Changing an antibody Fv against E. coli L-rhamnose mutarotase

A loop proline stands out in this site on Escherichia coli L-rhamnose mutarotase, because both chains of the starting antibody Fv close around it. All structures and outcomes here are predictions from a model, and none has been checked by experiment.

Target sequence: MIRKAFVMQVNPDAHEEYQRRHNPIWPELEAVLKSHGAHNYAIYLDKARNLLFAMVEIESEERWNAVASTDVCQRWWKYMTDVMPANPDNSPVSSELQEVFYLP

Starting design: VH: EVQLVESGGGLVQPGRSLRLSCTASGFIVNFYDMDWVRQAPGKGLEWVAEIKNLIELGHTEYAESVKGRFTISRDDSKSIVYLQMNSLRTEDTALYYCTRGFRLKGIGHTNYGIDVWGKGTTVTVSS VL: DIQMTQSPSSVSASVGDRVTITCRASQSIDTALNWYQQKPGKAPKLLIYKASKLNSGVPSRFSGSGSGTDFTLTISSLQPEDFASYFCQQGDDYPFTFGGGTKVEME

Computed backbone of the complex, before any changes:
Amino acid sequence: MIRKAFVMQVNPDAHEEYQRRHNPIWPELEAVLKSHGAHNYAIYLDKARNLLFAMVEIESEERWNAVASTDVCQRWWKYMTDVMPANPDNSPVSSELQEVFYLP
Amino acid sequence: EVQLVESGGGLVQPGRSLRLSCTASGFIVNFYDMDWVRQAPGKGLEWVAEIKNLIELGHTEYAESVKGRFTISRDDSKSIVYLQMNSLRTEDTALYYCTRGFRLKGIGHTNYGIDVWGKGTTVTVSS
Amino acid sequence: DIQMTQSPSSVSASVGDRVTITCRASQSIDTALNWYQQKPGKAPKLLIYKASKLNSGVPSRFSGSGSGTDFTLTISSLQPEDFASYFCQQGDDYPFTFGGGTKVEME
């Protein structure tokens, strides 16, 4: 398993809406994520700074990167653009984090 | 509507200073990378400076031709990006665009681009 | 610095023509290539990013192709609103350099 962590941002007035949209996420999106080898996907909100910290375990980089090409992921990204900053492909503005400690 | 509106351009003598302002509306300015790009009369476009988004702690980058003379900064509460231009030279004469950048993550490569441009403000440096 | 060589510098064309514009990078930039359109007195706007992806609202007559060093913007059937200047830009490494531009003019 490969561990990924990254930081995103959420609009200051959209914290509750962001949480509501993820509880639950679309069943189709859940299915795509799982079928592409994603496990233990969690997102934490820092309310004071409008930051989202995400962690996920993936089976391979190739399969994880392929999620972006799915129709479901593209529709989900478009749906999320009114609550968070996004790139022209609607992907969230994000930055990868370096793992500095892991205890299994 | 997402907009960028530049101001502060004008005619100045070599060696003098100007501060350009870029007022952003329709988005939260420190969530994005913001850049200045210039175009000299009859010349191509030249990237000048960048201030990165909040995740990157507003780290700055400069073109070699302006390093040490220009400073990019941001006032989040006013949604304004600044370009402080000191020790101006005649070759700094250009139309200056404020821009909003994006970065698409790829394996082994940065994929920077500009998704929003302002209309520009003209800076003329001559005696 | 990665140098971008754009050609032609201008082209005269009629409505309905196929127009092809090229950019060459001095080193591989993978797909880190963008195309912008600028009409006189107007702000530039993003047409194509990641060499071949159309930005939102861009008509399908625009297409981009290429990877590595050689890139092409194609307008399959020129429309009256397409008379403008076009610029490529590499987004791979600082400084993010531009091509010299191509002015598409009415014949």
């Amino acid at each position: 398993m490969i561990r990924k962590a990254f930081v995103m941002q959420v609009n200051p007035d959209a914290h509750e809406e962001y949480q509501r949209r993820h509880n639950p996420i679309w069943p189709e999106l859940e299915a795509v994520l799982k079928s592409h080898g994603a496990h233990n996907y969690a997102i934490y909100l820092d309310k004071a700074r409008n930051l989202l910290f995400a962690m996920v375990e993936i089976e391979s980089e190739e399969r994880w990167n392929a999620v972006a090409s799915t129709d479901v992921c593209q529709r989900w990204w478009k749906y999320m653009t009114d609550v968070m900053p996004a790139n022209p492909d609607n992907s969230p503005v994000s930055s990868e984090l370096q793992e500095v400690f892991y205890l299994p | 509507e997402v907009q960028l509106v530049e101001s502060g351009g004008g005619l100045v003598q070599p060696g003098r200073s100007l501060r350009l302002s870029c007022t952003a509306s329709g988005f939260i300015v420190n969530f994005y990378d913001m850049d200045w790009v210039r175009q000299a009369p009859g010349k191509g476009l030249e990237w000048v400076a960048e201030i990165k988004n909040l995740i990157e702690l507003g780290h700055t980058e400069y073109a070699e031709s302006v390093k040490g003379r220009f400073t990019i900064s941001r006032d989040d509460s006013k949604s304004i990006v600044y370009l402080q231009m000191n020790s101006l030279r005649t070759e700094d004469t250009a139309l200056y665009y404020c821009t909003r950048g994006f970065r698409l993550k790829g394996i082994g490569h940065t994929n920077y681009g500009i998704d929003v441009w302002g209309k520009g403000t003209t800076v003329t440096v001559s005696s | 610095d990665i140098q971008m060589t754009q050609s032609p510098s201008s082209v005269s064309a009629s409505v309905g023509d196929r127009v092809t514009i090229t950019c060459r990078a001095s080193q591989s930039i993978d797909t880190a290539l963008n195309w912008y359109q600028q009409k006189p007195g107007k702000a530039p706007k993003l047409l194509i990013y990641k060499a071949s992806k159309l930005n939102s609202g861009v008509p399908s007559r625009f297409s981009g192709s290429g990877s590595g060093t050689d890139f092409t913007l194609t307008i399959s059937s020129l429309q009256p609103e397409d008379f403008a200047s076009y610029f490529c830009q590499q987004g791979d490494d600082y400084p993010f350099t531009f091509g010299g531009g191509t002015k598409v003019e009415m014949e």

Numbering is sequential along each chain, with no antibody scheme applied. Antibody residues are labelled heavy-chain or light-chain, and all others belong to the target.

The proline is Pro88, met by heavy-chain Phe102 and Asp115 of CDR-H3 and by light-chain Tyr49 of the framework. Beside it, heavy-chain Leu104 rests on Asn87. In CDR-H1, heavy-chain Ile28 lies on Pro12, heavy-chain Phe31 covers Gln9, Val10, Pro12 and Pro85, and heavy-chain Tyr32 also meets Pro85. In CDR-H2, heavy-chain Ile55 lies along the strand from Val7 to Gln9, and heavy-chain Glu56 hydrogen-bonds to Ser95. This design is the first lead, and each step is made from the current lead and compared with it.

Step 1. With heavy-chain Ile28 to Ser and Glu56 to Asn, computed binding stays about level. The pose shifts, and the serine trades packing on Pro12 for a hydrogen bond to Gln9, while the shorter asparagine only grazes Ser95 and Glu96. Heavy-chain Phe31 loses its backbone bond to Gln9 and slides from Val10 and Pro12 to Val7, Met8 and Leu51. Gains and losses may cancel, and neither change is kept.

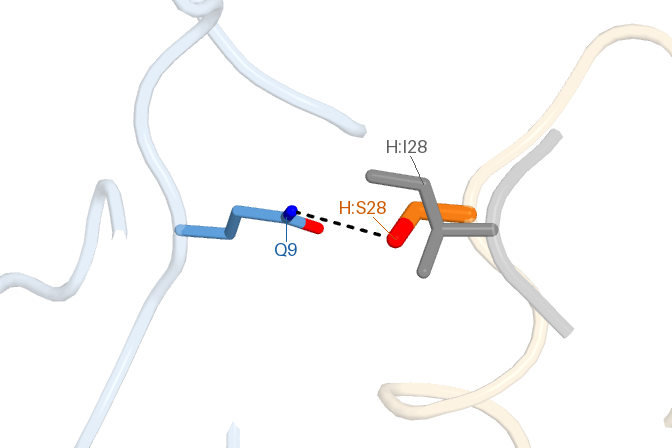
Heavy-chain Ile28 to Ser near target Gln9, with the old binder laid onto the new pose, the old side chain gray, the new one orange and target residues blue. Dashes in these pictures mark polar contacts in a single prediction; the text goes by what most predictions agree on, which may be fewer bonds.

Step 2. Heavy-chain Ile28 to Ser and Phe31 to Lys send computed binding down. The serine leaves Pro12 and finds no lasting partner. The lysine keeps the backbone bond to Gln9 and packing on Gln9 and Pro85, but lacks the ring's reach to Val10 and Pro12. Uncovering Pro12 while bringing a charge to a largely nonpolar patch is a plausible cost. The starting design remains the current lead.

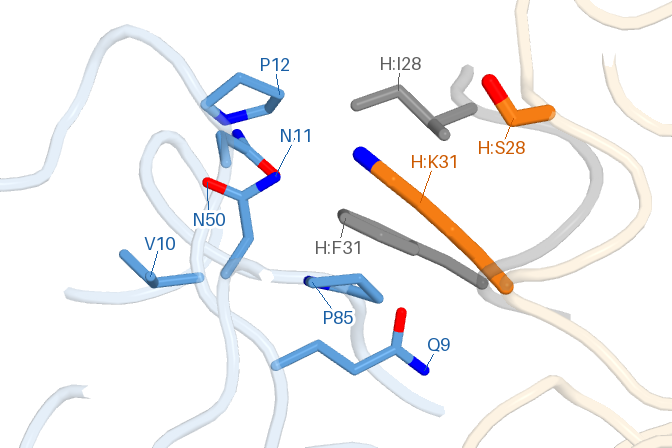
Heavy-chain Phe31 to Lys and Ile28 to Ser, with target Gln9 through Pro12, Asn50 and Pro85.

Step 3. After heavy-chain Phe31 to Tyr and Glu56 to Gln, computed binding goes up. The tyrosine still lies on Gln9, Val10 and Pro85, giving up Pro12 and the backbone bond to Gln9 but hydrogen-bonding to the backbone of Val10. The glutamine holds Ser95 as the glutamate does, without the charge. Either the added hydroxyl or the neutral amide could be helping, and the pair becomes the current lead.

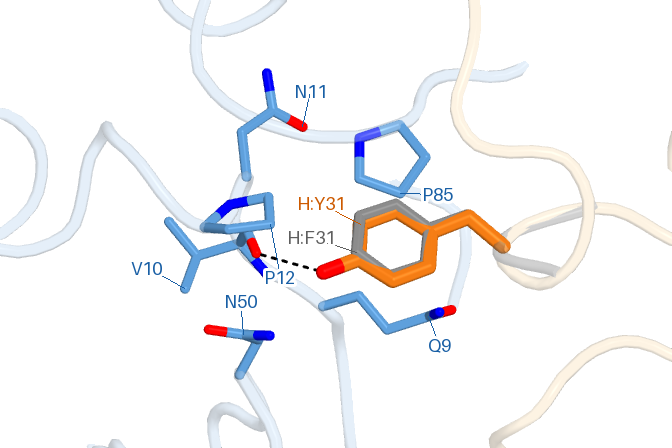
Heavy-chain Phe31 to Tyr among target Gln9 through Pro12, Asn50 and Pro85.

Step 4. Heavy-chain Tyr32 to Trp comes with heavy-chain Lys105 to His, and computed binding falls. The tryptophan covers Pro85 and Val93 just as the tyrosine does in the current lead, while the histidine in CDR-H3 leaves Glu96 and only brushes Ser94. Heavy-chain Tyr31 moves off Val10 and Pro85 toward Leu51 and the backbone of Arg49, perhaps crowded by its larger neighbour. A new bond from heavy-chain Asn53 to Ser95 does not appear to compensate, and the pair is dropped.

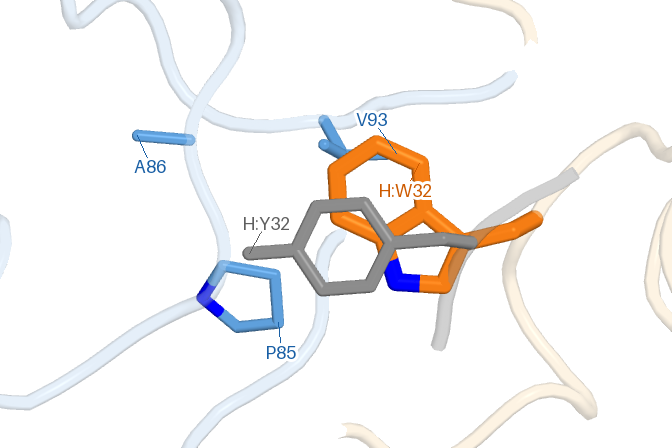
Heavy-chain Tyr32 to Trp beside target Pro85, Ala86 and Val93.

Step 5. Heavy-chain Tyr31 to Met and Tyr32 to Arg leave computed binding about where it is. In a shifted pose, the flexible methionine keeps Gln9 but exchanges Val10 and Pro85 for Val7, Met8, Leu51 and Ser94. The arginine retains Val93 and loses Pro85, and heavy-chain Asn30 gains a hydrogen bond to Gln9. One nonpolar patch seems to substitute for another. The current lead stands.

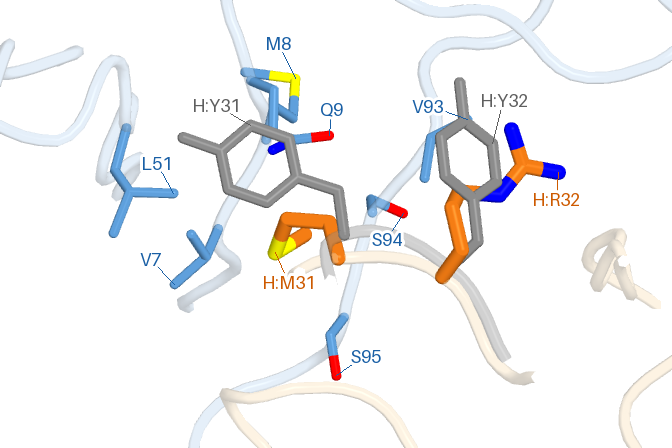
Heavy-chain Tyr31 to Met and Tyr32 to Arg, old binder overlaid on the new pose, with target Val7 through Gln9, Leu51 and Val93 through Ser95.

Step 6. With heavy-chain Lys105 to Tyr and light-chain Tyr49 to Arg, computed binding drops sharply. The new tyrosine replaces contact with Glu96 by a hydrogen bond to the backbone of Ser94, and heavy-chain Ile28 comes off Pro12. The arginine still meets Pro88 and Asp89, but may replace an aromatic face against proline poorly. The contacts do not fully explain so large a loss. Both changes are discarded.

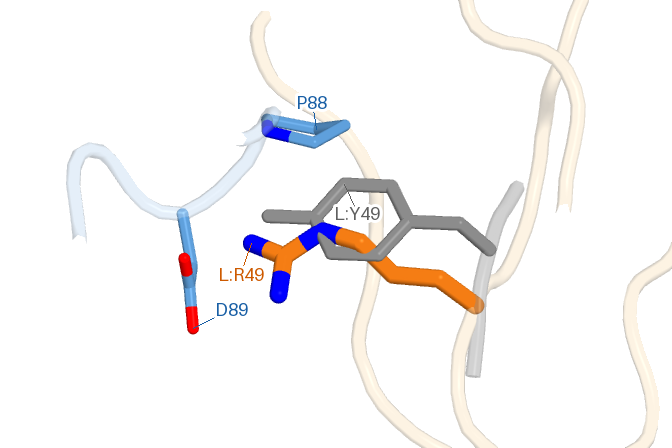
Light-chain Tyr49 to Arg next to target Pro88 and Asp89.

Step 7. Heavy-chain Tyr31 to Met and Ile55 to Leu lower computed binding. Here the methionine stays on Gln9 and Pro85, bonding to Gln9 through its backbone, and the tyrosine's hold on Val10 is lost. The leucine keeps the strand from Val7 to Gln9 and adds Val93 through Ser95. Touching more of the target evidently does not guarantee a better fit, and the current lead is unchanged.

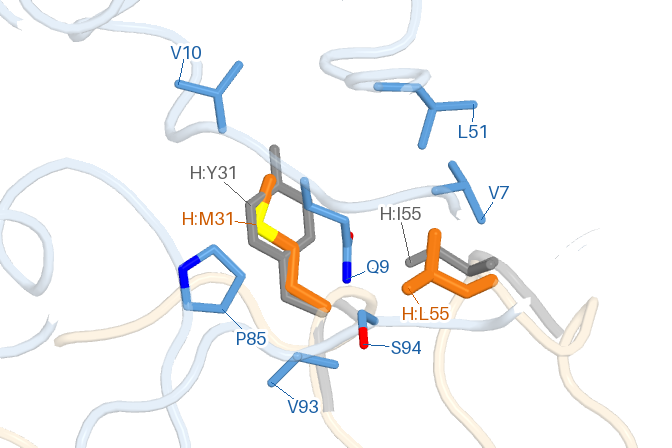
Heavy-chain Tyr31 to Met and Ile55 to Leu, with target Val7, Gln9, Val10, Leu51, Pro85, Val93 and Ser94.

Step 8. The changes are heavy-chain Tyr31 to Phe and Asp115 to Tyr, and computed binding goes down. The phenylalanine resumes its starting contacts, with no hydroxyl to offer the Val10 backbone. The new tyrosine sits on Pro88 like the aspartate, gaining no partner for its bulk. The missing hydroxyl or the replaced aspartate could be responsible, and neither change goes forward.

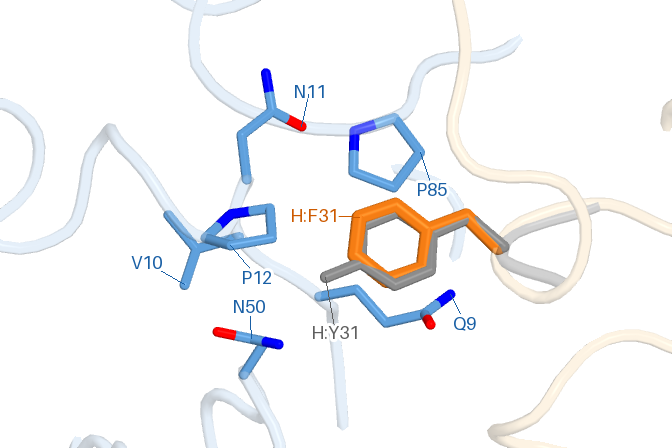
Heavy-chain Tyr31 to Phe among target Gln9 through Pro12, Asn50 and Pro85.

Step 9. Heavy-chain Asn30 to Gln and Tyr32 to Met make no clear difference to computed binding. The longer amide skims Gln9 as lightly as the shorter one, and the methionine keeps Val93 while releasing Pro85. As in step 5, a ring at heavy-chain position 32 looks dispensable. The current lead is retained.

Step 10. Under heavy-chain Ile55 to Val and Gln56 to Asn, computed binding holds roughly steady. Both side chains shorten, so the valine keeps Val7 and Gln9 without Met8, and the asparagine no longer bonds to Ser95. Heavy-chain Lys105 also comes near the like charge of Lys4. The contacts do not show why this costs so little, though the Met8 and Ser95 interactions may be minor. The pair is not adopted.

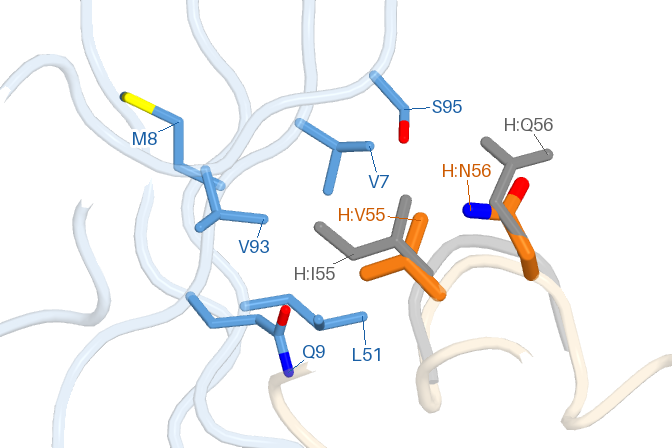
Heavy-chain Ile55 to Val and Gln56 to Asn, with target Val7 through Gln9, Leu51, Val93 and Ser95.

Step 11. Heavy-chain Ile28 to His and Lys105 to Thr take computed binding far down. The histidine remains on Pro12, though it is a more polar partner than isoleucine, and the short threonine loses Glu96 without finding a replacement. Heavy-chain Tyr31 gains a hydrogen bond to Asn50 and stops packing against Val10. These modest differences leave the size of the fall unexplained, and the changes are set aside.

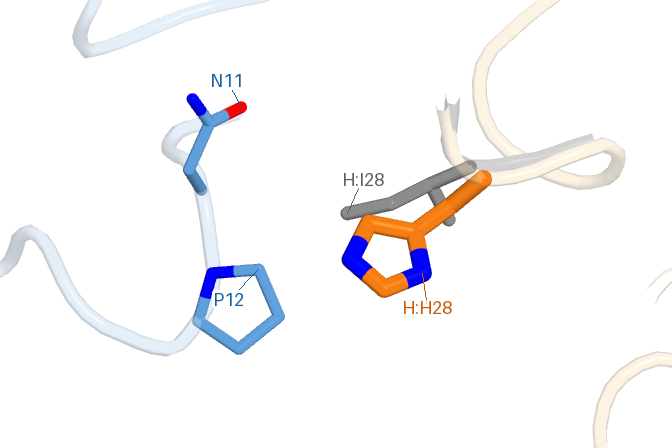
Heavy-chain Ile28 to His beside target Asn11 and Pro12.

Step 12. Following heavy-chain Tyr31 to Phe and Phe102 to Leu, computed binding falls steeply. The antibody can no longer be placed reliably, so new contacts cannot be read. Phenylalanine at heavy-chain position 31 allows a defined pose in the starting design, which casts suspicion on removing the ring from Pro88, although that change is not tested alone. The current lead stays.

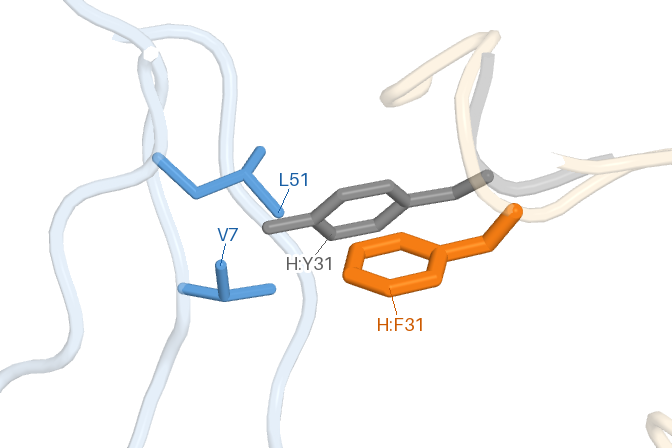
Heavy-chain Tyr31 to Phe, old binder overlaid on the new pose, with target Val7 and Leu51.

Step 13. Heavy-chain Gln56 to Ser and Phe102 to Met bring a large drop in computed binding. The original residues bond to Ser95 and cover Pro88, respectively, and their replacements give no trustworthy pose. Since step 10 tolerates losing the Ser95 bond, the likelier inference is that a flexible chain cannot stand in for a flat ring against proline. Neither change is kept.

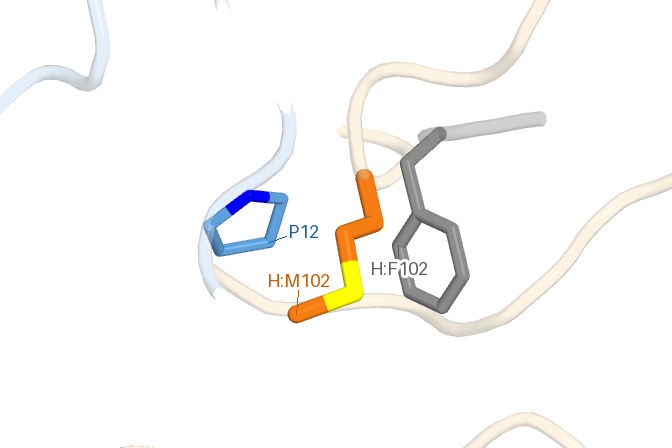
Heavy-chain Phe102 to Met, old binder overlaid on the new pose, with target Pro12.

Step 14. With heavy-chain Leu104 to Pro and Lys105 to Asn, computed binding goes down a long way. In the current lead these positions meet Asn87 and Glu96, but the variant's placement is too uncertain to describe. Proline restricts the backbone and might distort the stretch of CDR-H3 facing Asn87 and Pro88, though the asparagine may also contribute. The pair is dropped.

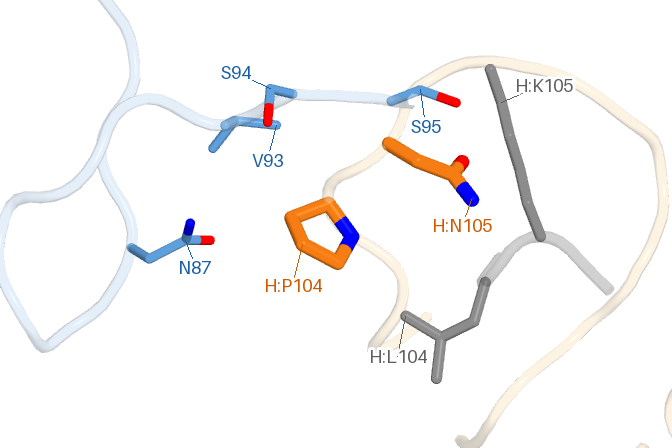
Heavy-chain Leu104 to Pro and Lys105 to Asn, old binder overlaid on the new pose, with target Asn87 and Val93 through Ser95.

Step 15. Heavy-chain Ile55 to Met is paired with heavy-chain Phe102 to Asn, and computed binding plunges. The changes replace a branched side chain on the strand from Val7 to Gln9 and put a small amide in place of the ring on Pro88. No dependable pose emerges. Steps 12, 13 and 15 share both this result and the loss of heavy-chain Phe102, suggesting that its ring anchors the interface. The current lead holds.

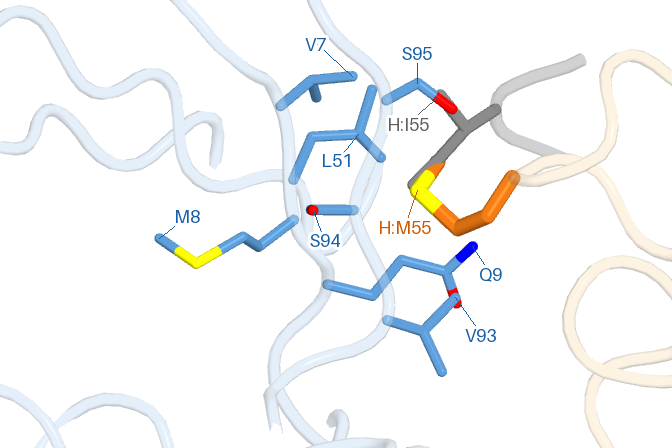
Heavy-chain Ile55 to Met, with target Val7 through Gln9, Leu51 and Val93 through Ser95.

Step 16. Heavy-chain Tyr31 to Met and Lys105 to His nudge computed binding up slightly. The pose shifts, and the methionine leaves Val10 and Pro85 to lie on Val7, Gln9, Leu51 and Ser94. The histidine gives up Glu96 and has no stable partner, so that contact appears optional. Heavy-chain Ile28 gains Gln9, heavy-chain Leu104 gains Asp89, and heavy-chain Ile55 trades Met8 and Gln9 for Ser95. Neither change improves the design in its earlier pairings, so the benefit may depend on the combination. This becomes the current lead.

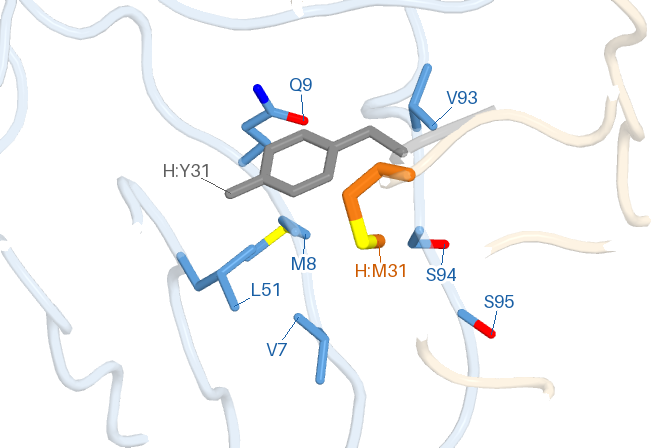
Heavy-chain Tyr31 to Met, old binder overlaid on the new pose, with target Val7 through Gln9, Leu51 and Val93 through Ser95.

Step 17. After heavy-chain Ile55 to Leu and Ile107 to Pro, computed binding probably goes down. The leucine spreads beyond Val7 and Ser95 to Met8, Gln9, Val93 and Ser94, while the proline in CDR-H3 loses a faint contact with Asn65. As the pose moves, heavy-chain Met31 leaves Val7 and Leu51 for Pro85 and a backbone bond to Gln9, and heavy-chain Tyr32 bonds to the Ala86 backbone. Together with step 7, this hints that leucine's shape suits the strand less well than isoleucine's. The variant is not carried forward.

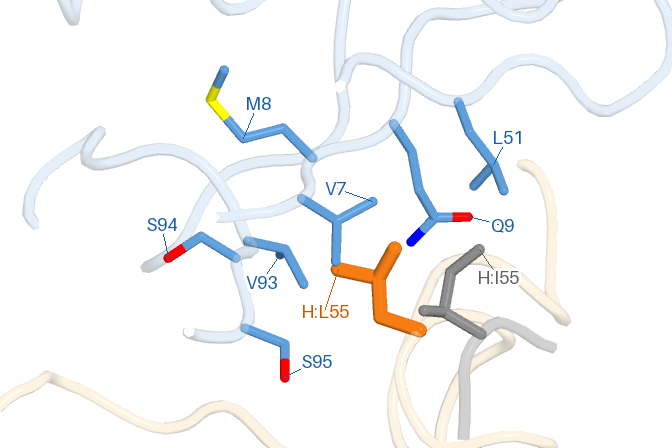
Heavy-chain Ile55 to Leu, old binder overlaid on the new pose, with target Val7 through Gln9, Leu51 and Val93 through Ser95.

Step 18. Heavy-chain Gln56 to Glu and light-chain Asn55 to Gln move computed binding down. The glutamate preserves the Ser95 bond, and the light-chain amide in CDR-L2 stays at the fringe of Pro88. The pose shifts, again taking heavy-chain Met31 from Val7 and Leu51 toward Pro85, and here Pro12 too. A charged group costs more to strip of water than an amide, which would also fit step 3, but neither step isolates that effect. The current lead remains.

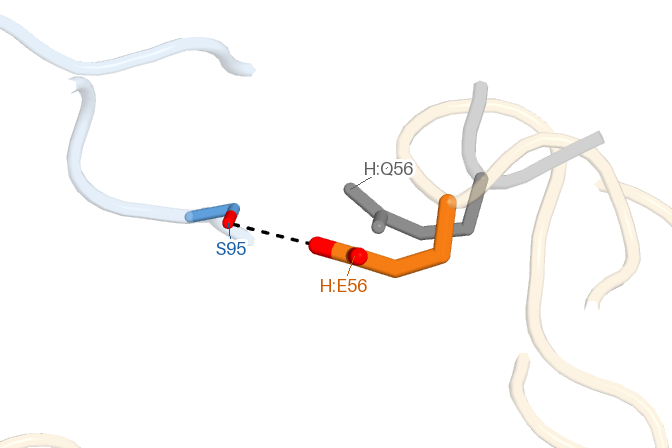
Heavy-chain Gln56 to Glu, old binder overlaid on the new pose, with target Ser95.

Step 19. With heavy-chain Leu54 to Gln and Ile107 to Pro, computed binding rises. Where the leucine in CDR-H2 has no lasting contact, the glutamine lies against Gln9 and Leu51 and hydrogen-bonds to Gln9 and the backbone of Arg49, as suits an amide that can both donate and accept. The proline gives up the faint touch on Asn65, and heavy-chain Met31 and Tyr32 rearrange as in step 17. That step also contains the proline, so the glutamine's bonds are an attractive explanation, but only the pair is tested. Both changes are kept.

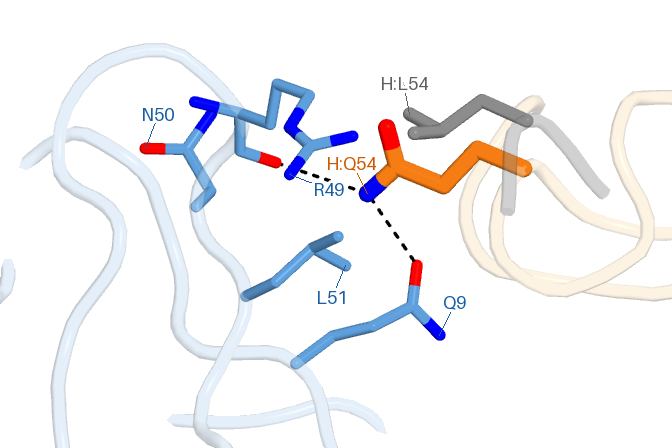
Heavy-chain Leu54 to Gln, old binder overlaid on the new pose, with target Gln9, Arg49, Asn50 and Leu51.

The design from step 19 is the best overall, with computed binding far above the start and a confidently predicted interface. It carries heavy-chain Phe31 to Met, Leu54 to Gln, Glu56 to Gln, Lys105 to His and Ile107 to Pro, with the light chain unchanged.

Final design: VH: EVQLVESGGGLVQPGRSLRLSCTASGFIVNMYDMDWVRQAPGKGLEWVAEIKNQIQLGHTEYAESVKGRFTISRDDSKSIVYLQMNSLRTEDTALYYCTRGFRLHGPGHTNYGIDVWGKGTTVTVSS VL: DIQMTQSPSSVSASVGDRVTITCRASQSIDTALNWYQQKPGKAPKLLIYKASKLNSGVPSRFSGSGSGTDFTLTISSLQPEDFASYFCQQGDDYPFTFGGGTKVEME

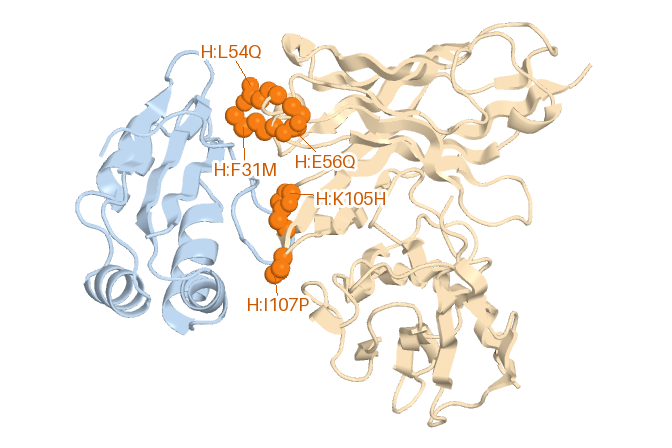
The whole final complex, with the target pale blue, the binder pale orange and side chains that differ from the start as orange spheres.

The predictions favor a binder that holds both the target's Pro88 loop and its strand around Gln9. At the loop, they favor aromatic rings at heavy-chain Phe102 and light-chain Tyr49, supported by heavy-chain Asp115 on Pro88 and heavy-chain Leu104 on Asn87. Every pair of changes that disturbs one of these lowers computed binding, with the most consistent evidence at heavy-chain Phe102.

At the strand, they favor a beta-branched nonpolar residue at heavy-chain position 55, flanked by neutral amides, with heavy-chain Gln54 bonding to Gln9 and the Arg49 backbone and heavy-chain Gln56 to Ser95. In CDR-H1, the favored designs have isoleucine at heavy-chain position 28 against Pro12, and methionine or tyrosine at heavy-chain position 31 against Gln9. Heavy-chain position 32 is more permissive.

The predictions argue against a nonaromatic residue at heavy-chain position 102 and, less firmly, against heavy-chain Lys31, Trp32, Leu55, Glu56 and Pro104 or light-chain Arg49. Heavy-chain His28 and most replacements at heavy-chain position 105 also accompany large computed losses. Because all changes come in pairs, each single-position preference remains an inference.